Interviewer: What is the target?

Designer: TonB from Bacteroidota, possibly just one domain of this energy transducer. The site combines a helix, the loop after it and an exposed strand. Structures and binding effects here are computed predictions, not measurements.

Interviewer: The target's sequence is: MKWFKYIIITILLAFISNKFVYSQNQKTDNSDNIFVKVDSYPKFPGGEEKRIKFISKNLQYPQEAQDKNIMGTVYISFIVESDGKITNVKVNKGIGGGCDEEAVRVVKLMPNWIPAKSGGNNVRFQMIMPIRFYIKDNETKQ

The starting binder, a nanobody numbered sequentially along its chain, is: EVQLVESGGGLVQAGGSLRLSCVASGITVRDNLLAWYRQPPGNERDWVATIFRGIILDADSVKGRFTVSRDNAKNTLYLQMNSLEPEDTATYYCWDFDNKIWGQGTLVTVSS

In silico complex, binder last:
Amino acid sequence: MKWFKYIIITILLAFISNKFVYSQNQKTDNSDNIFVKVDSYPKFPGGEEKRIKFISKNLQYPQEAQDKNIMGTVYISFIVESDGKITNVKVNKGIGGGCDEEAVRVVKLMPNWIPAKSGGNNVRFQMIMPIRFYIKDNETKQ
Amino acid sequence: EVQLVESGGGLVQAGGSLRLSCVASGITVRDNLLAWYRQPPGNERDWVATIFRGIILDADSVKGRFTVSRDNAKNTLYLQMNSLEPEDTATYYCWDFDNKIWGQGTLVTVSS
Repeated sequence: MKWFKYIIITILLAFISNKFVYSQNQKTDNSDNIFVKVDSYPKFPGGEEKRIKFISKNLQYPQEAQDKNIMGTVYISFIVESDGKITNVKVNKGIGGGCDEEAVRVVKLMPNWIPAKSGGNNVRFQMIMPIRFYIKDNETKQ
Repeated sequence: EVQLVESGGGLVQAGGSLRLSCVASGITVRDNLLAWYRQPPGNERDWVATIFRGIILDADSVKGRFTVSRDNAKNTLYLQMNSLEPEDTATYYCWDFDNKIWGQGTLVTVSS
């Protein structure tokens, strides 16, 4: 049954090709899938200490916000993709004065994160980061 | 030599307030990234709050009950702690990200 073995190999190759295309399409179609339970959460490369240092050193208090005494908390949402890239950066709650744009700018500057894992697989996960702009006595003029 | 000296810890009843101080020497609080951390009994040190260039980052666990601030003239970092809960019981540390120096810590005990 040499022809039968040939047919089986052809079917298996087609099946593998369909699964490969389906898997690539599933990755493409998974752009909207956001996990709510994961085995490990996304991590900034180098850990929490490096995240705090990165954010703190790159954020600037906008001059317009300082002049207008605008203070408050900006809430930025973003997705850590299964490859660690940051996407879908949005202002969930802003305060104006350029603070919203500055928070978005710095979130977009972040390196790739270590992605969330679920069931042994890297998955997409939504993060929300609060950034509080607080100035007592115009500290940026120091 | 960089030194960080914390003070202001003590025993307080739940719902109370404390203000912690971290006096720096060898650096300025204006130009260095400093933070508050805490270590609950038998646990790891957890980040609490950071202020740098008028921008505050704080941990969800303090839920706006704590306010970090600084006085550049006194070269001092502060932590105002309000609505204290027994879970806030910890040794509180000042941390210098730039020089990687810890203070000696100040103990806060919140009784129910």

How do they meet?

Designer: The binder's CDR2 pairs backbones with the target's strand, Gly54 with Tyr134 and Ile56 with Arg132. Binder Leu33, Trp47, Phe52 and Phe97 lie against the helix.

Interviewer: If a design with T50V and R53F were built, would it beat the start, our running best?

Designer: Probably not; it is predicted to fall short. Binder Val50 packs on target Ile52 as threonine did, and position 53 only grazes the target either way. But the binder shifts, gaining some packing while its Leu33 and Asp98 lose target Lys57. That broken Asp98 salt bridge may be the cost.

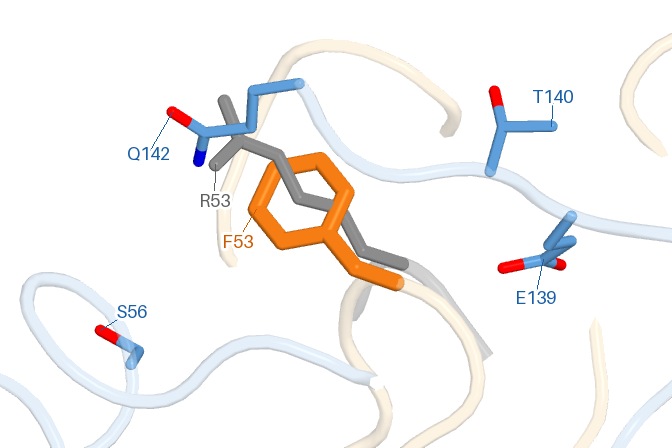
R53F near target Ser56 and Glu139, with the old binder overlaid on the new pose: old side chain gray, new orange, target residues blue. Throughout, dashed lines are the polar contacts of just the one model drawn; some don't hold up in repeat predictions, and the text doesn't count them.

Interviewer: True or false: F52Y with F97L would favor binding over the running best.

Designer: True, by prediction, and both edits carry forward. Binder Tyr52 keeps phenylalanine's packing on target Ser56 and Lys57. The smaller Leu97 keeps target Glu49 but loses Ile52, and binder Ile55 loses target Gln60. These contacts don't explain the gain.

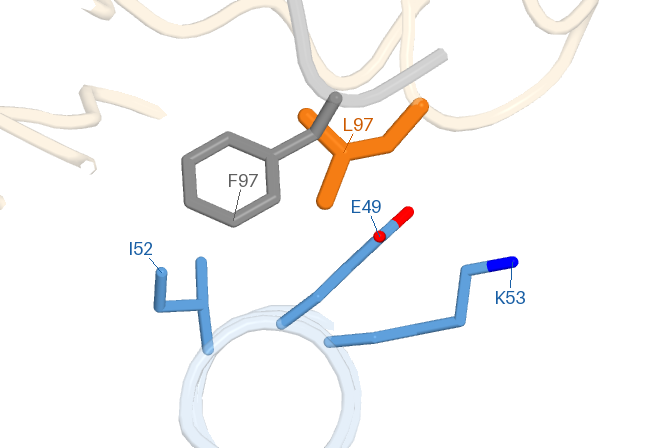
F97L beside target Glu49, Ile52 and Lys53.

Interviewer: Compared with the running best, does G54Q with I55L improve binding?

Designer: No, predicted binding declines sharply, with no reliable placement on the target. Binder Gly54 hydrogen-bonded to target Tyr134, while binder Ile55 packed on target Leu59 and Phe133. A side chain at 54 may crowd the backbone pairing, or leucine's different branching may fit poorly.

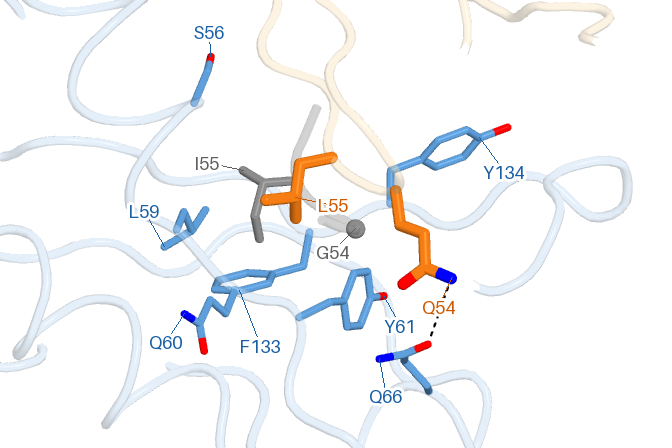
G54Q and I55L near target Leu59, Phe133 and Tyr134.

Interviewer: Tell me whether G54Y with D58W leaves binding better or worse.

Designer: Far worse in the model, which cannot settle on a complex. Binder Asp58 has no steady contact in the running best, so I suspect the loss of Gly54 beside target Tyr134, though the bulky tryptophan could also interfere.

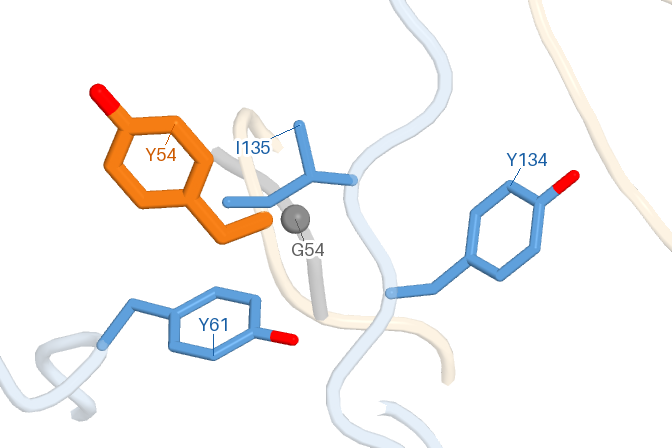
G54Y near target Tyr61, Tyr134 and Ile135.

Interviewer: Would a design with D58F and L97Y beat the running best?

Designer: Probably not; it is predicted to fall far short, with no dependable binding mode. Binder Leu97 lay against target Glu49. Phenylalanine fitted there earlier, so ring size alone is a poor explanation. Tyrosine's hydroxyl, or replacing the charge at 58 with a greasy ring, may matter.

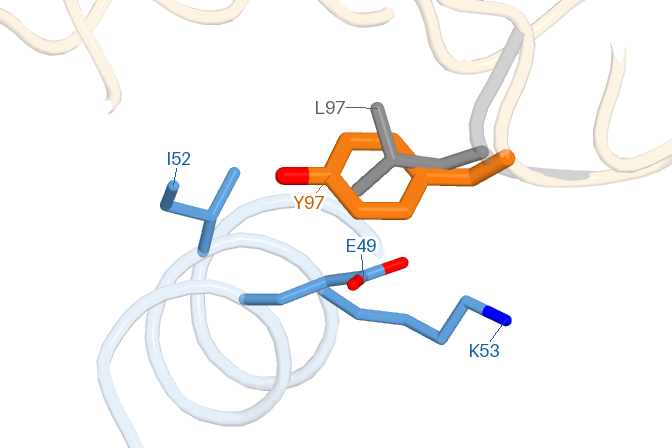
L97Y overlaid on the earlier pose, beside target Glu49, Ile52 and Lys53.

Interviewer: True or false: A59F with D98T would favor binding.

Designer: False; the pair is predicted to disfavor it strongly, leaving the docking uncertain. Threonine cannot reproduce binder Asp98's salt bridge to target Lys57. Binder Ala59 had no steady contact, but a ring there might need unavailable room.

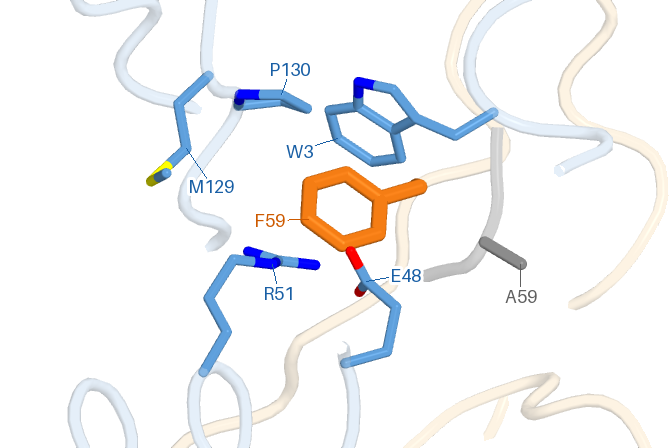
A59F overlaid on the earlier pose, near target Glu48, Arg51 and Pro130.

Interviewer: Does the design with I51R, Y52F and R53K improve on the running best?

Designer: Yes, predicted binding improves, and all three carry forward. Binder Arg51 keeps isoleucine's packing on target Tyr134 and adds a hydrogen bond to its backbone. The restored Phe52 trades target Lys57 for the hydrophobic Ile55 and Leu59, keeping Ser56. Binder Lys53 bonds to target Ser56's backbone, where arginine only brushed Tyr61.

The binder also shifts, bringing its framework against the strand and giving up some helix contacts. Positively charged side chains suit exposed backbone carbonyls, which may help, but no edit can take sole credit.

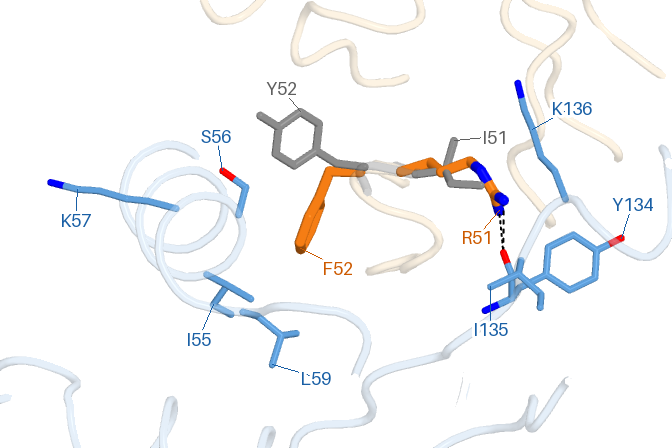
I51R and Y52F near target Ile55, Ser56, Leu59 and Tyr134.

Interviewer: Does F52D with L57Q leave binding better or worse?

Designer: Much worse, by prediction; no convincing complex forms. Binder Phe52 and Leu57 together covered target Ile55, Leu59 and Ile131. Charged or polar replacements would probably shed water there without a partner to compensate.

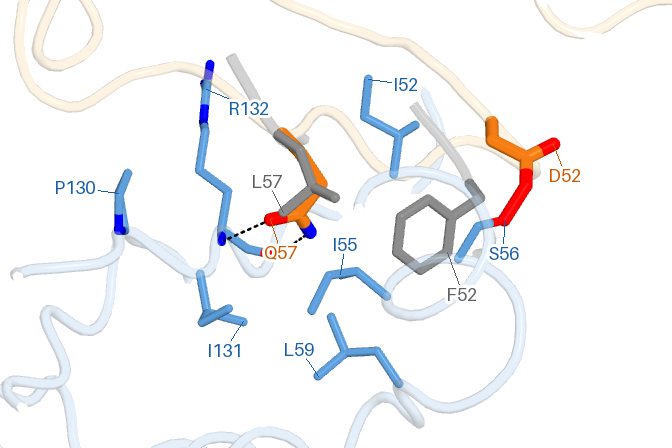
F52D and L57Q near target Ile55, Leu59 and Ile131.

Interviewer: If L57F and L97V were built in, would that beat the running best?

Designer: Probably not; predicted binding is far poorer and the placement unresolved. Both edits stay hydrophobic, so shape may be the issue. Phenylalanine could crowd target Ile55 and Ile131. Valine may not span target Glu49, Ile52 and Lys53 as binder Leu97 now does.

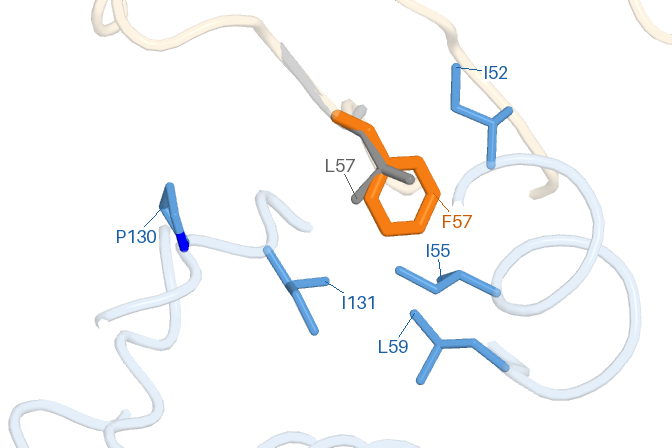
L57F overlaid on the earlier pose, near target Ile55 and Ile131.

Interviewer: True or false: F52M, D58P and L97E together would favor binding.

Designer: False; they are expected to hurt badly, and the model finds no firm fit. Methionine removes the flat ring from target Ile55 and Leu59. Proline may distort the binder's backbone where Asp58 grazed target Arg132, and Glu97 brings a like charge toward target Glu49. Any could contribute.

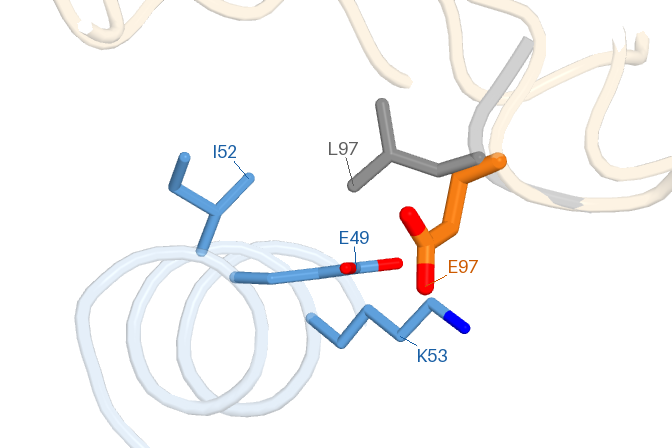
L97E overlaid on the earlier pose, beside target Glu49, Ile52 and Lys53.

Interviewer: Does G54F with L97V improve on the running best?

Designer: No, computed binding drops steeply, without a trustworthy pose. Valine again shortens the binder's reach to the helix. This is also another setback on replacing Gly54, suggesting that pairing with target Tyr134 needs glycine's compactness or flexibility, though that edit never comes alone.

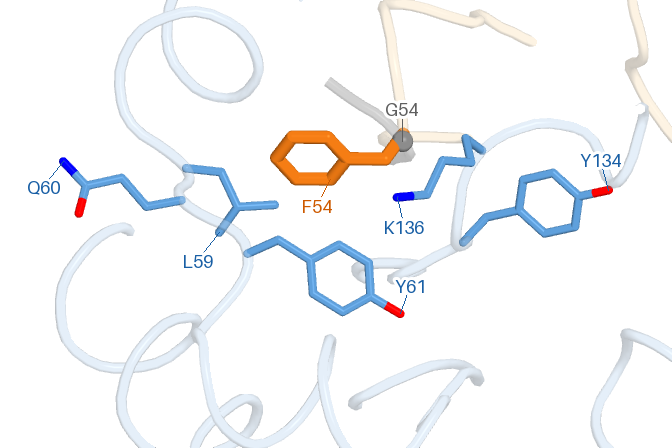
G54F near target Tyr61, Tyr134 and Lys136.

Interviewer: Tell me whether T50P with K53L makes binding better or worse.

Designer: Far worse, as modelled, with no clear docking. Leucine cannot make binder Lys53's side-chain hydrogen bond to target Ser56's backbone. Proline replaces Thr50, which packed on target Ile52, and may disrupt the binder's own strand.

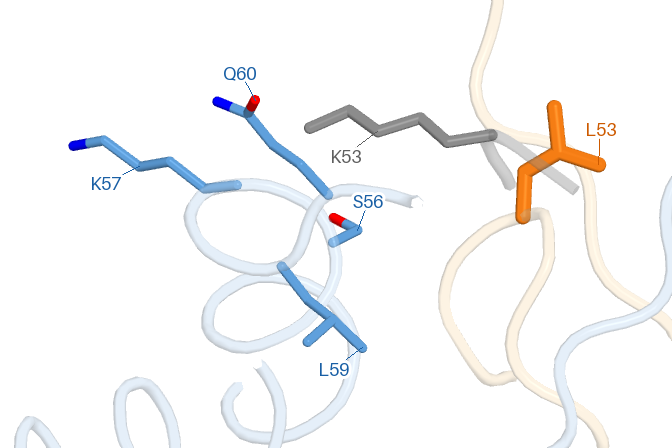
K53L overlaid on the earlier pose, near target Ser56, Lys57 and Leu59.

Interviewer: Would a design with L57I and D58E beat the running best?

Designer: Most likely yes, by prediction, and both edits are kept. Binder Ile57 holds target Ile55 and trades Ile131 for Ile52, so its branching may suit the helix. Glu58 has no steady contact, where aspartate grazed target Arg132. Elsewhere, binder Lys53 gains a bond to target Lys57's backbone, and binder Ile55 packs on target Gln60. The benefit could be partly indirect.

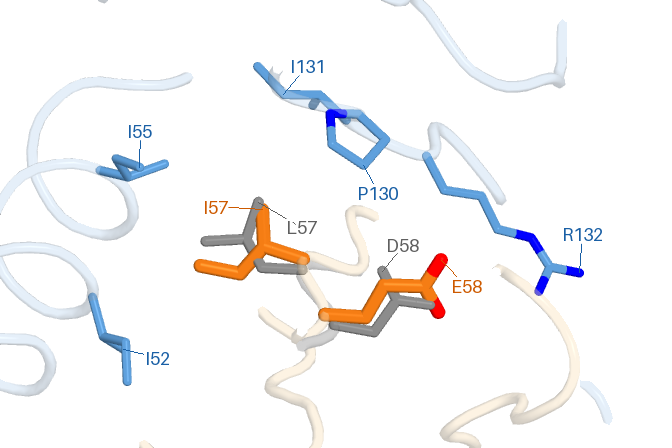
L57I and D58E near target Ile52, Ile55 and Arg132.

Interviewer: True or false: T50K with K53M would favor binding.

Designer: False; predicted binding suffers greatly and the pose becomes uncertain. Binder Lys53 now bonds to the backbones of target Ser56, Lys57 and Leu59. Methionine has similar length but no amine to donate those bonds. Lys50 also puts a charge where threonine met the target's hydrophobic Ile52.

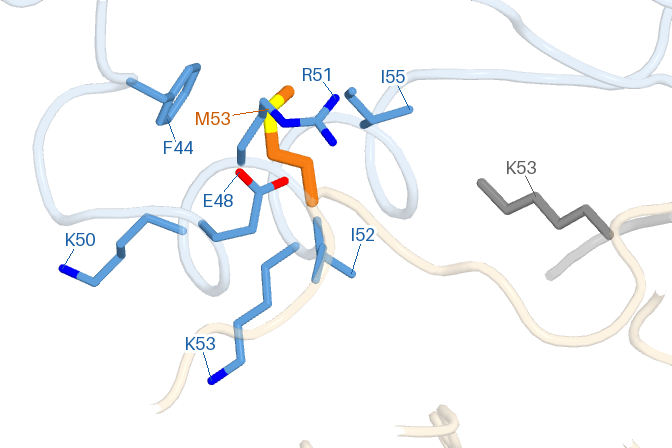
K53M overlaid on the earlier pose, with target Ile52, Lys53 and Ile55.

Interviewer: Does the design with F52T, K53H and I55M improve binding?

Designer: No, it declines heavily in the prediction, with no credible complex. Threonine probably covers less of target Ile55 and Leu59, and histidine lacks lysine's reach. Flexible methionine replaces binder Ile55, which nestled among target Leu59, Gln60, Tyr61 and Phe133. The effects can't be separated.

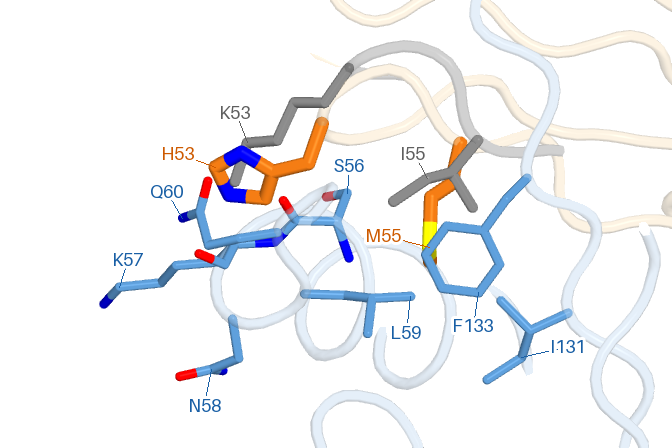
K53H and I55M overlaid on the earlier pose, near target Ser56, Leu59 and Phe133.

Interviewer: Does L33Y with R51A leave binding better or worse?

Designer: Much worse, the model suggests, and it cannot place the binder reliably. Alanine gives up binder Arg51's bond to target Tyr134's backbone and the salt bridge it now makes with target Asp137. Tyrosine may also be too large where binder Leu33 touched target Ser56.

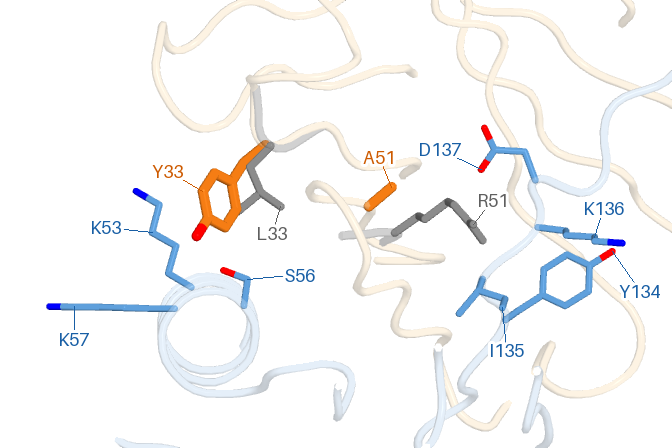
L33Y and R51A overlaid on the earlier pose, near target Ser56, Tyr134 and Asp137.

Interviewer: If L33A and L97G were built in, would that beat the running best?

Designer: Probably not; it is predicted to fall far short, with no settled orientation. Both edits strip leucines from the binder, likely leaving gaps against target Ser56 and against Glu49, Ile52 and Lys53. Glycine may also loosen CDR3.

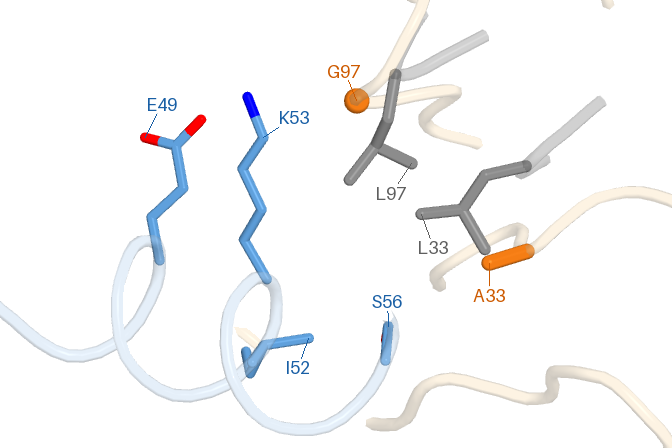
L33A and L97G near target Glu49, Ile52, Lys53 and Ser56.

Interviewer: Which design is best overall?

Designer: The one carrying I51R, R53K, L57I, D58E and F97L. It is predicted to bind far better than the start, with a confidently modelled interface.

Its sequence is: EVQLVESGGGLVQAGGSLRLSCVASGITVRDNLLAWYRQPPGNERDWVATRFKGIIIEADSVKGRFTVSRDNAKNTLYLQMNSLEPEDTATYYCWDLDNKIWGQGTLVTVSS

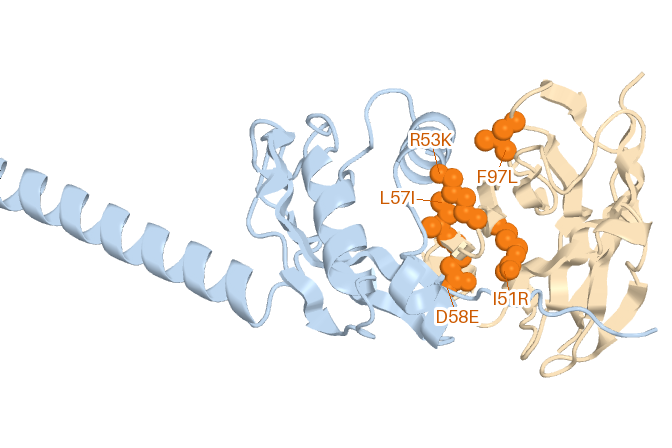
The final complex, target pale blue and binder pale orange, with side chains that differ from the start as orange spheres.

Interviewer: What does this target want from a binder?

Designer: The predictions favor a CDR2 that pairs with the target's strand through Gly54 and Ile56. They favor hydrophobic Phe52, Ile55 and Ile57 on the binder, covering target Ile52, Ile55, Leu59 and Phe133. Long, positive side chains flank that patch: binder Arg51 reaches target Tyr134 and Asp137, and binder Lys53 reaches the backbone at the helix's end. Binder Leu33, Trp47, Thr50 and Leu97 complete the packing on the helix.

They disfavor bulk at binder position 54, polar replacements in the hydrophobic patch, losing the positive side chains at 51 and 53, shrinking the leucines, and proline at 50 or 58. Since the edits all came in combinations, each preference is an inference.